# Shaping a minibinder for aminoacyl carrier protein 2

The starting design is an 89-residue, three-helix minibinder that lays its third helix across aminoacyl carrier protein 2 from Bradyrhizobium diazoefficiens. All structures and outcomes here are computed predictions, not measurements.

Target sequence: MHNTAINVQNRVLSVVRSVLQQNAISADVHPESRLVDIGLSSMGMVELMLKVEAEFDLILPQFEITPENFRSVKAMERMILNQLGSGSG

Starting binder: SSPELRRRLDRLFEEVERAFEEAAERVIREGGSLEELIEEFKRIMRAAREKAERLLANAGEEGERLARELEAFLQYMGGLKLEEVEEAA

The two are predicted to dock like this:
Amino acid sequence: MHNTAINVQNRVLSVVRSVLQQNAISADVHPESRLVDIGLSSMGMVELMLKVEAEFDLILPQFEITPENFRSVKAMERMILNQLGSGSG
Amino acid sequence: SSPELRRRLDRLFEEVERAFEEAAERVIREGGSLEELIEEFKRIMRAAREKAERLLANAGEEGERLARELEAFLQYMGGLKLEEVEEAA
Repeated sequence: MHNTAINVQNRVLSVVRSVLQQNAISADVHPESRLVDIGLSSMGMVELMLKVEAEFDLILPQFEITPENFRSVKAMERMILNQLGSGSG
Repeated sequence: SSPELRRRLDRLFEEVERAFEEAAERVIREGGSLEELIEEFKRIMRAAREKAERLLANAGEEGERLARELEAFLQYMGGLKLEEVEEAA
């Protein structure tokens, strides 16, 4: 259980860093970093959303695509864990 | 690959973002409600979907992926602008 959460956060961090690199954004990203403050554009946020779905092999319901859920790596981790738990049930 | 299709979709995203911003500013300036803003956002989103449908009509599998990008963009931007208006109130 706790190993799954650590894996999710690290995988989300990796995806975010990949998207930043692809958009030529040089920034340090921590789990609490607010992604809009790092300089990721609205279109970059859409790219991130899609790459998260691919990384975790899931399709997010539209109601989960919110500013709150995508504010930070930590917020995305919480959302993803909820989705994976629901998919298990 | 379809760089022209990508560029046209990016332009549509920019048009939608500007329209959301203009609608939010107008509602704040004229004393409108969040309900009125949501109705205006629905009109903007409907127009964007119609344009995207024509743009993506013959794009096949890439078109399906780009349509999902549009829906994610509309959901995220709508939520972001509503949050901004709520915080300004």

In the middle of helix 3, the binder's Y76 rests against target M45, M49, T66 and P67. Nearby, binder F73 covers target S42 and V46, binder E69 lies against target V46 and L50, and binder Q75 meets target Q62 and I65. Further along, binder L80 touches target P67.

Salt bridges flank this largely nonpolar patch, joining binder R68 to target E53 and binder E83 to target R71. Helix 1 contributes D10 and F13, both against target M43. Each candidate is built from, and compared with, the best version so far, called the working design.

## 1. F13L + Q75T

F13L + Q75T is computed to bind the target far more tightly. On helix 1, leucine keeps the phenylalanine's contact with target M43 and also reaches S42. On helix 3, the shorter threonine only grazes target Q62, where glutamine lies against both Q62 and I65.

The binder also shifts. Its L9 meets target M43, its E69 reaches target M49, and its R65 replaces R68 in the salt bridge to target E53. Smaller side chains may let the helices settle more comfortably, though neither mutation is tested alone. Both enter the working design.

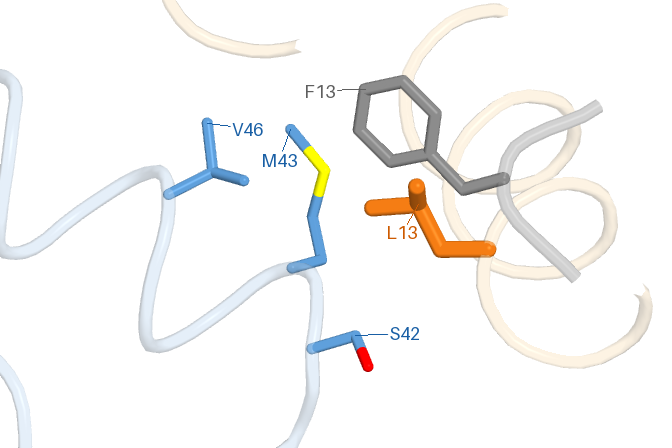
F13L, with the old side chain in gray, the new one in orange, and target S42, M43 and V46 in blue. Throughout, dashed lines are the polar contacts of just the one model drawn; the text follows the consensus of the predictions, so the two can differ.

## 2. L34E + A72I

The L34E + A72I candidate likely engages the target more strongly. The binder's A72 touches target Q62 and I65, whereas isoleucine spans target V46, M49, L50 and I65, a greasy surface well suited to a branched hydrocarbon. Binder position 34, on helix 2, makes no lasting contact before or after, so A72I is the more plausible contributor.

The pose moves again. Binder R68 regains target E53 and hydrogen-bonds to the backbone of target L60, and binder F73 picks up target M43, while helix 1 gives up some contact with target S42 and M43. Both mutations are kept.

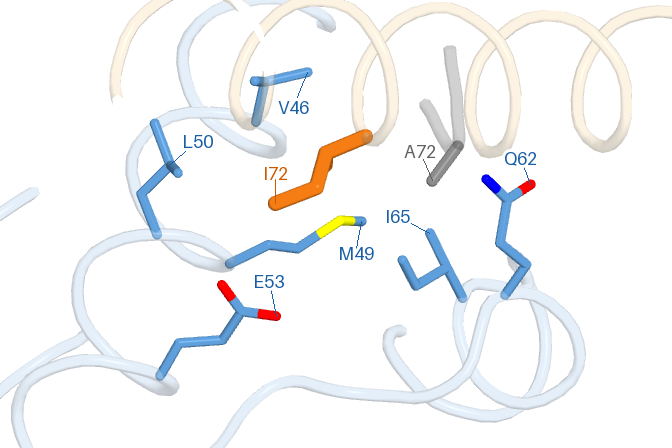
A72I among target V46, M49, L50, E53, Q62 and I65.

## 3. E40Q + Y76S + G78L + G79R

E40Q + Y76S + G78L + G79R makes predicted binding much weaker. No reliable pose emerges, so only the old contacts offer clues. Serine is too small to replace the tyrosine ring against target M45, M49, T66 and P67. Binder G79 just brushes target P67, and a long, charged arginine could crowd that spot. Binder E40 and G78 have no persistent target contacts to lose. The working design stays as it is.

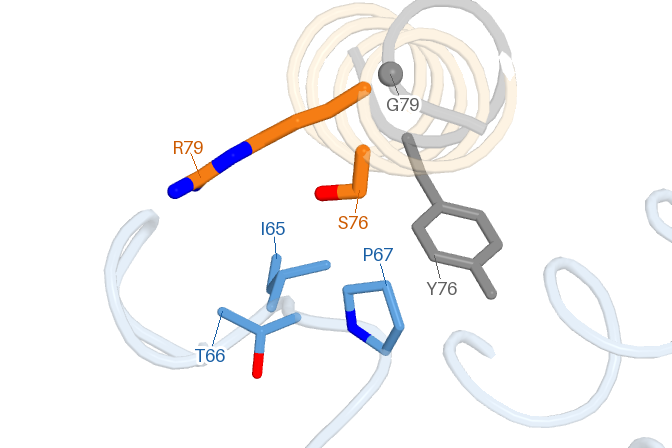
Y76S and G79R near target I65, T66 and P67, with the old binder overlaid on the new pose.

## 4. L13V + A67V + I72E + T75F

For L13V + A67V + I72E + T75F, the model expects binding to fall sharply. It cannot place the binder with confidence. The chief suspect is I72E, which would push a negative charge against the target's nonpolar V46, M49, L50 and I65.

T75F also adds bulk where threonine now nestles against target Q62 and I65, and L13V shortens a side chain that touches target M43. Binder A67 has no regular partner on the target. None of these mutations is kept.

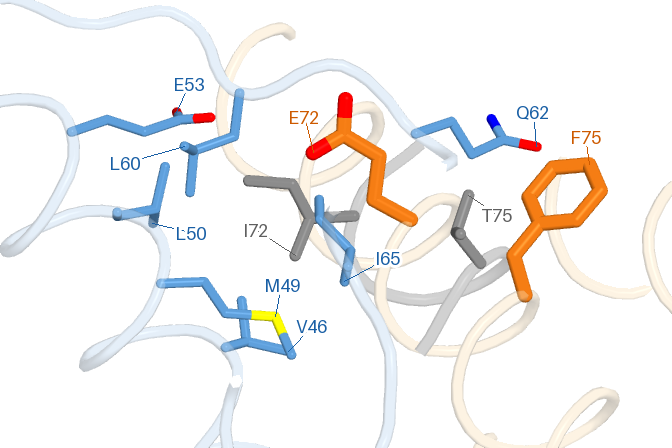
I72E and T75F, with target residues including V46, M49, L50, Q62 and I65.

## 5. E17Y + I72R + T75F + Y76I

Much weaker binding is computed for E17Y + I72R + T75F + Y76I, and the pose is uncertain. Binder position 72 now carries a positive charge, which probably suits the hydrophobic patch no better than a negative one. Meanwhile Y76I removes the broad ring lying on target M45 and M49, and T75F adds a ring beside target Q62. Binder E17 has no stable contact at this stage. The blame cannot be divided, and the candidate is dropped.

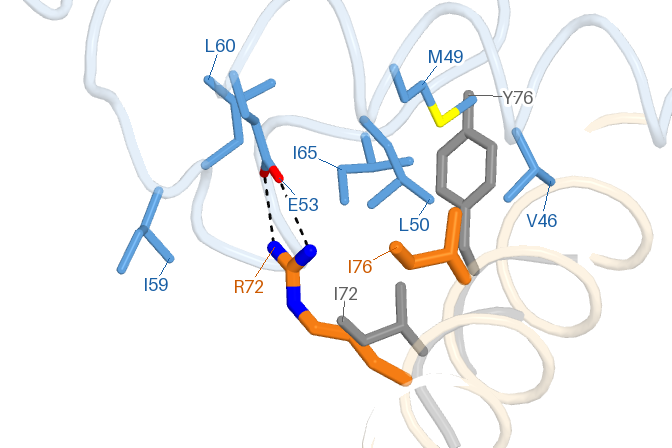
Y76I and I72R, with the old binder overlaid on the new pose and target residues including V46, M49, L50 and I65.

## 6. R68I + T75L

With R68I + T75L, engagement likely fades dramatically, and no dependable pose is found. The binder's R68 lies along target L50, pairs with target E53 and donates a hydrogen bond to the backbone of target L60. Isoleucine can make neither polar interaction, which may explain the loss, although leucine could also fit poorly against target Q62 and I65. The working design retains R68 and T75.

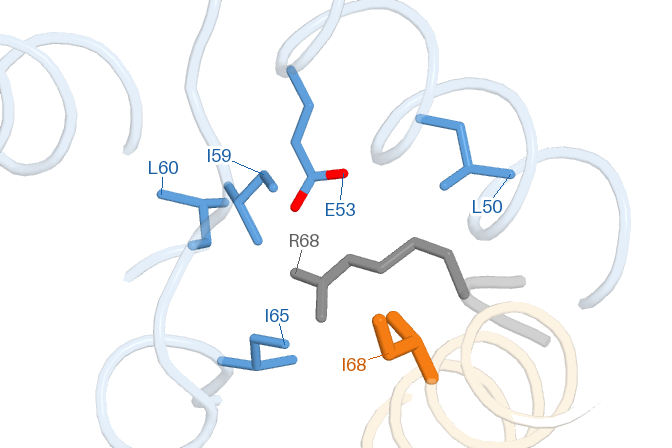
R68I beside target L50, E53, I59, L60 and I65.

## 7. L9F + M45E

L9F + M45E makes predicted binding slightly stronger. This M45 is the binder's own, on helix 2, and neither mutated position holds a lasting target contact before or after.

Elsewhere, binder E14 meets target M43 and binder E17 hydrogen-bonds to target S42. Binder F73, Y76 and M77 lose touch with target M43, T66 and S42, respectively. These trades do not clearly explain the small gain. Both mutations carry forward.

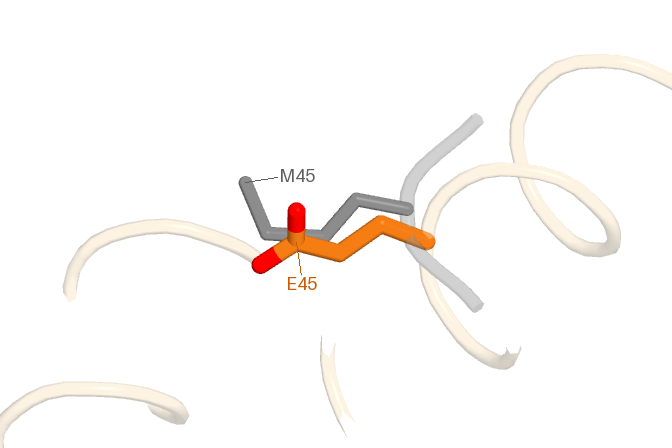
The binder's M45E, with no target residue near enough to draw.

## 8. E40A + K51R

For E40A + K51R, the model expects binding to hold about level. Both positions are on helix 2, and neither the old nor the new side chains consistently reach the target, which fits a neutral result. Around target M43, binder D10 comes into contact as L13 and E14 drop away. The working design is unchanged.

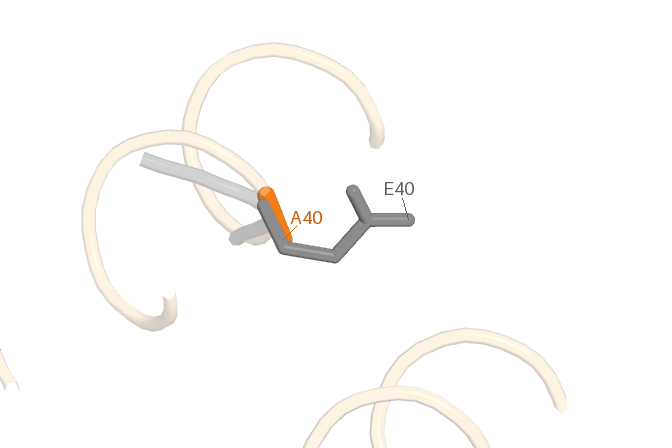
E40A, with no target residue close enough to appear.

## 9. E17L + Y76F

E17L + Y76F is computed to bind far more weakly. Leucine cannot accept the hydrogen bond that glutamate takes from target S42. Phenylalanine keeps the tyrosine's contacts with target M45, M49 and P67 and adds T66, but binder I72 slips off target V46.

The lost hydrogen bond and altered packing could both matter. The tyrosine hydroxyl may matter too, although no specific target partner for it is evident. Neither mutation is adopted.

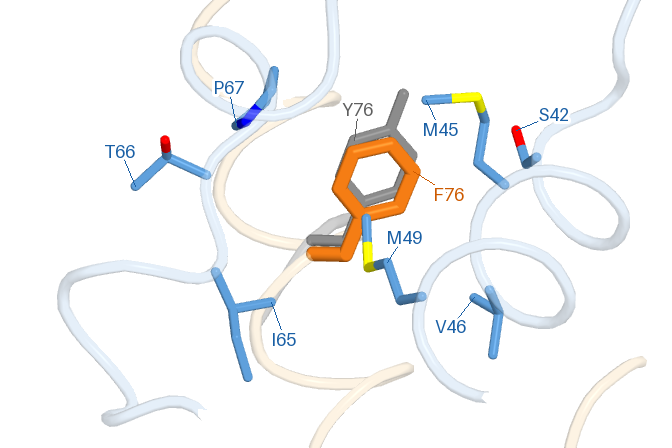
Y76F with target S42, M45, V46, M49, I65, T66 and P67.

## 10. I72L + Y76F

The I72L + Y76F candidate's grip on the target likely weakens. Leucine branches farther from the backbone than isoleucine, and here it keeps target M49, L50 and I65 but misses V46. Phenylalanine again adds target T66, while binder L80 loses target P67.

This candidate and the previous one share both Y76F and the missing contact with target V46, so those possible causes remain entangled. The working design keeps I72 and Y76.

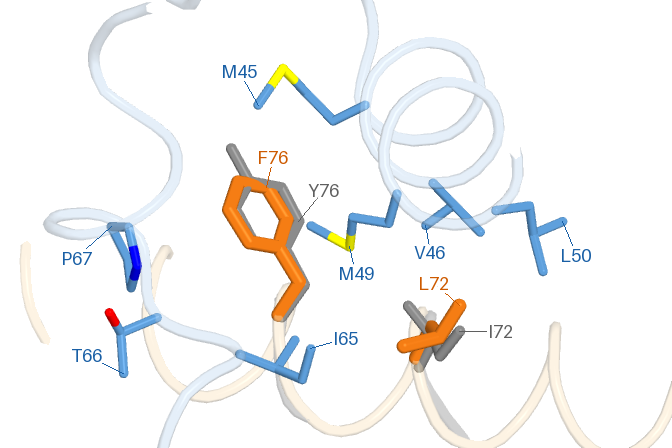
Y76F and I72L with target M45, V46, M49, L50, I65, T66 and P67.

## 11. T75N + L80W

T75N + L80W makes modelled binding much weaker. Asparagine preserves the hydrogen bond that threonine now makes to target Q62, along with its packing against target Q62 and I65. Tryptophan spreads beyond target P67 to M49 and T66.

However, binder Y76 loses target P67, and the salt bridge from binder E83 to target R71 breaks. The large ring seems to win its contacts at its neighbors' expense. The candidate is set aside.

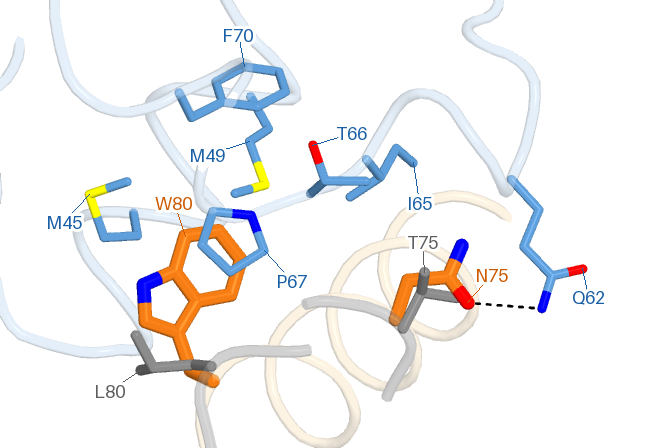
L80W and T75N, with target residues including M49, Q62, I65, T66 and P67.

## 12. T75I + L80Y

For T75I + L80Y, binding is expected to fall steeply. Isoleucine still lies against target Q62 and I65 but has no hydroxyl for the hydrogen bond. Tyrosine merely skims target S42 and P67, giving up leucine's firmer contact with the proline.

Binder L13, E17 and I72 also lose target M43, S42 and V46, respectively, suggesting a disturbance across the interface. Neither mutation is kept.

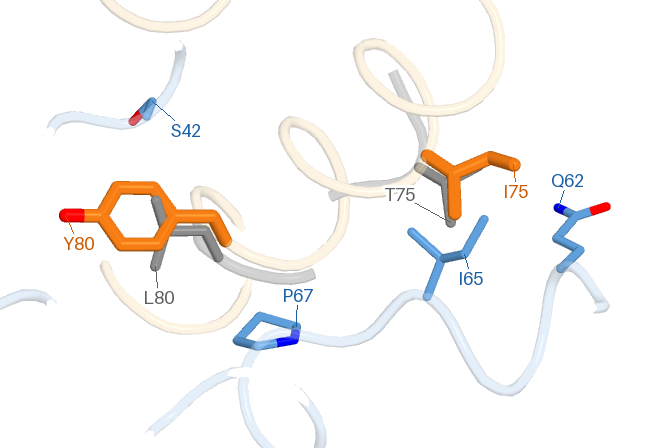
T75I and L80Y near target S42, Q62, I65 and P67.

## 13. T75F + Y76I

Far weaker binding is computed for T75F + Y76I, with no trustworthy pose. Phenylalanine cannot supply threonine's hydrogen bond to target Q62, and isoleucine probably cannot cover target M45, M49 and P67 as tyrosine does. An aromatic ring one position earlier appears to be no substitute. The working design stands.

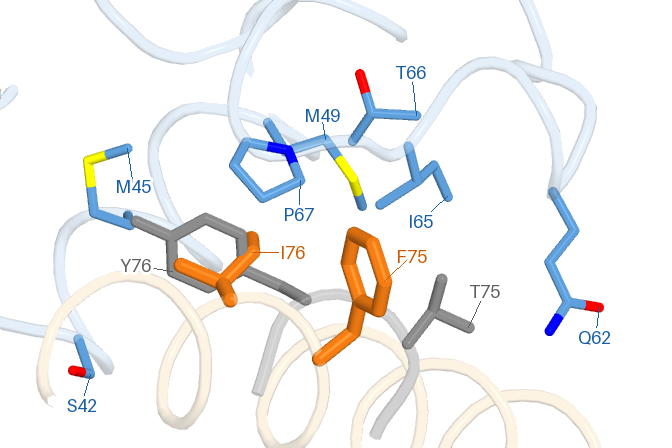
Y76I and T75F, with target residues including M45, M49, Q62, I65 and P67.

## 14. V16A + A19E + E22A + K81M

With V16A + A19E + E22A + K81M, engagement likely strengthens slightly. The first three mutations lie on helix 1 and K81M on helix 3. None of these positions touches the target consistently before or after, so the contacts leave the gain unexplained. All four join the working design.

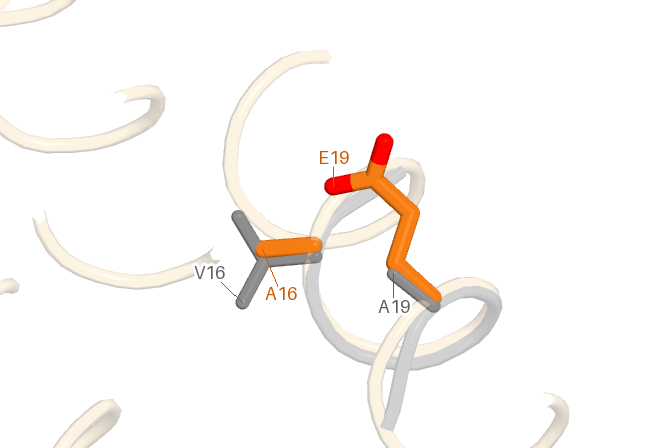
V16A and A19E, with no target residue within drawing range.

## What this target wants

The best design overall is candidate 14, predicted to bind far better than the start and modelled with a confident interface. It combines the mutations of candidates 1, 2, 7 and 14.

Final binder: SSPELRRRFDRLLEEAEREFEAAAERVIREGGSEEELIEEFKRIERAAREKAERLLANAGEEGERLARELEIFLTYMGGLMLEEVEEAA

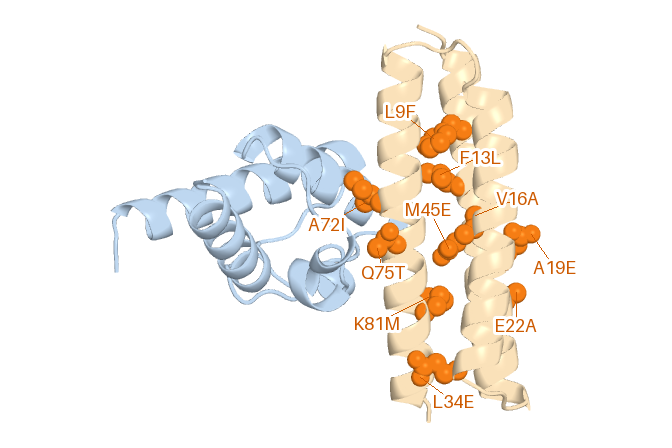
The final complex, with the target in pale blue, the binder in pale orange, and side chains that differ from the start as orange spheres.

The predictions favor a hydrophobic center on binder helix 3: isoleucine at 72 for target V46, M49, L50 and I65, and tyrosine at 76 for target S42, M45, M49 and P67. Binder L13, F73 and L80 extend this nonpolar surface over target M43, V46 and P67, respectively, and binder E69 leans on target L50.

Around the rim, they favor matched polar groups. Binder R68 engages target E53 and the L60 backbone, binder E83 pairs with target R71, and binder E17 and the compact T75 hydrogen-bond to target S42 and Q62, respectively.

Because the mutations come in groups, lessons about single positions are inferences. Still, the predictions argue against a charge at binder position 72, replacing R68 or Y76, larger nonpolar residues at 75, and bulky aromatics at 80.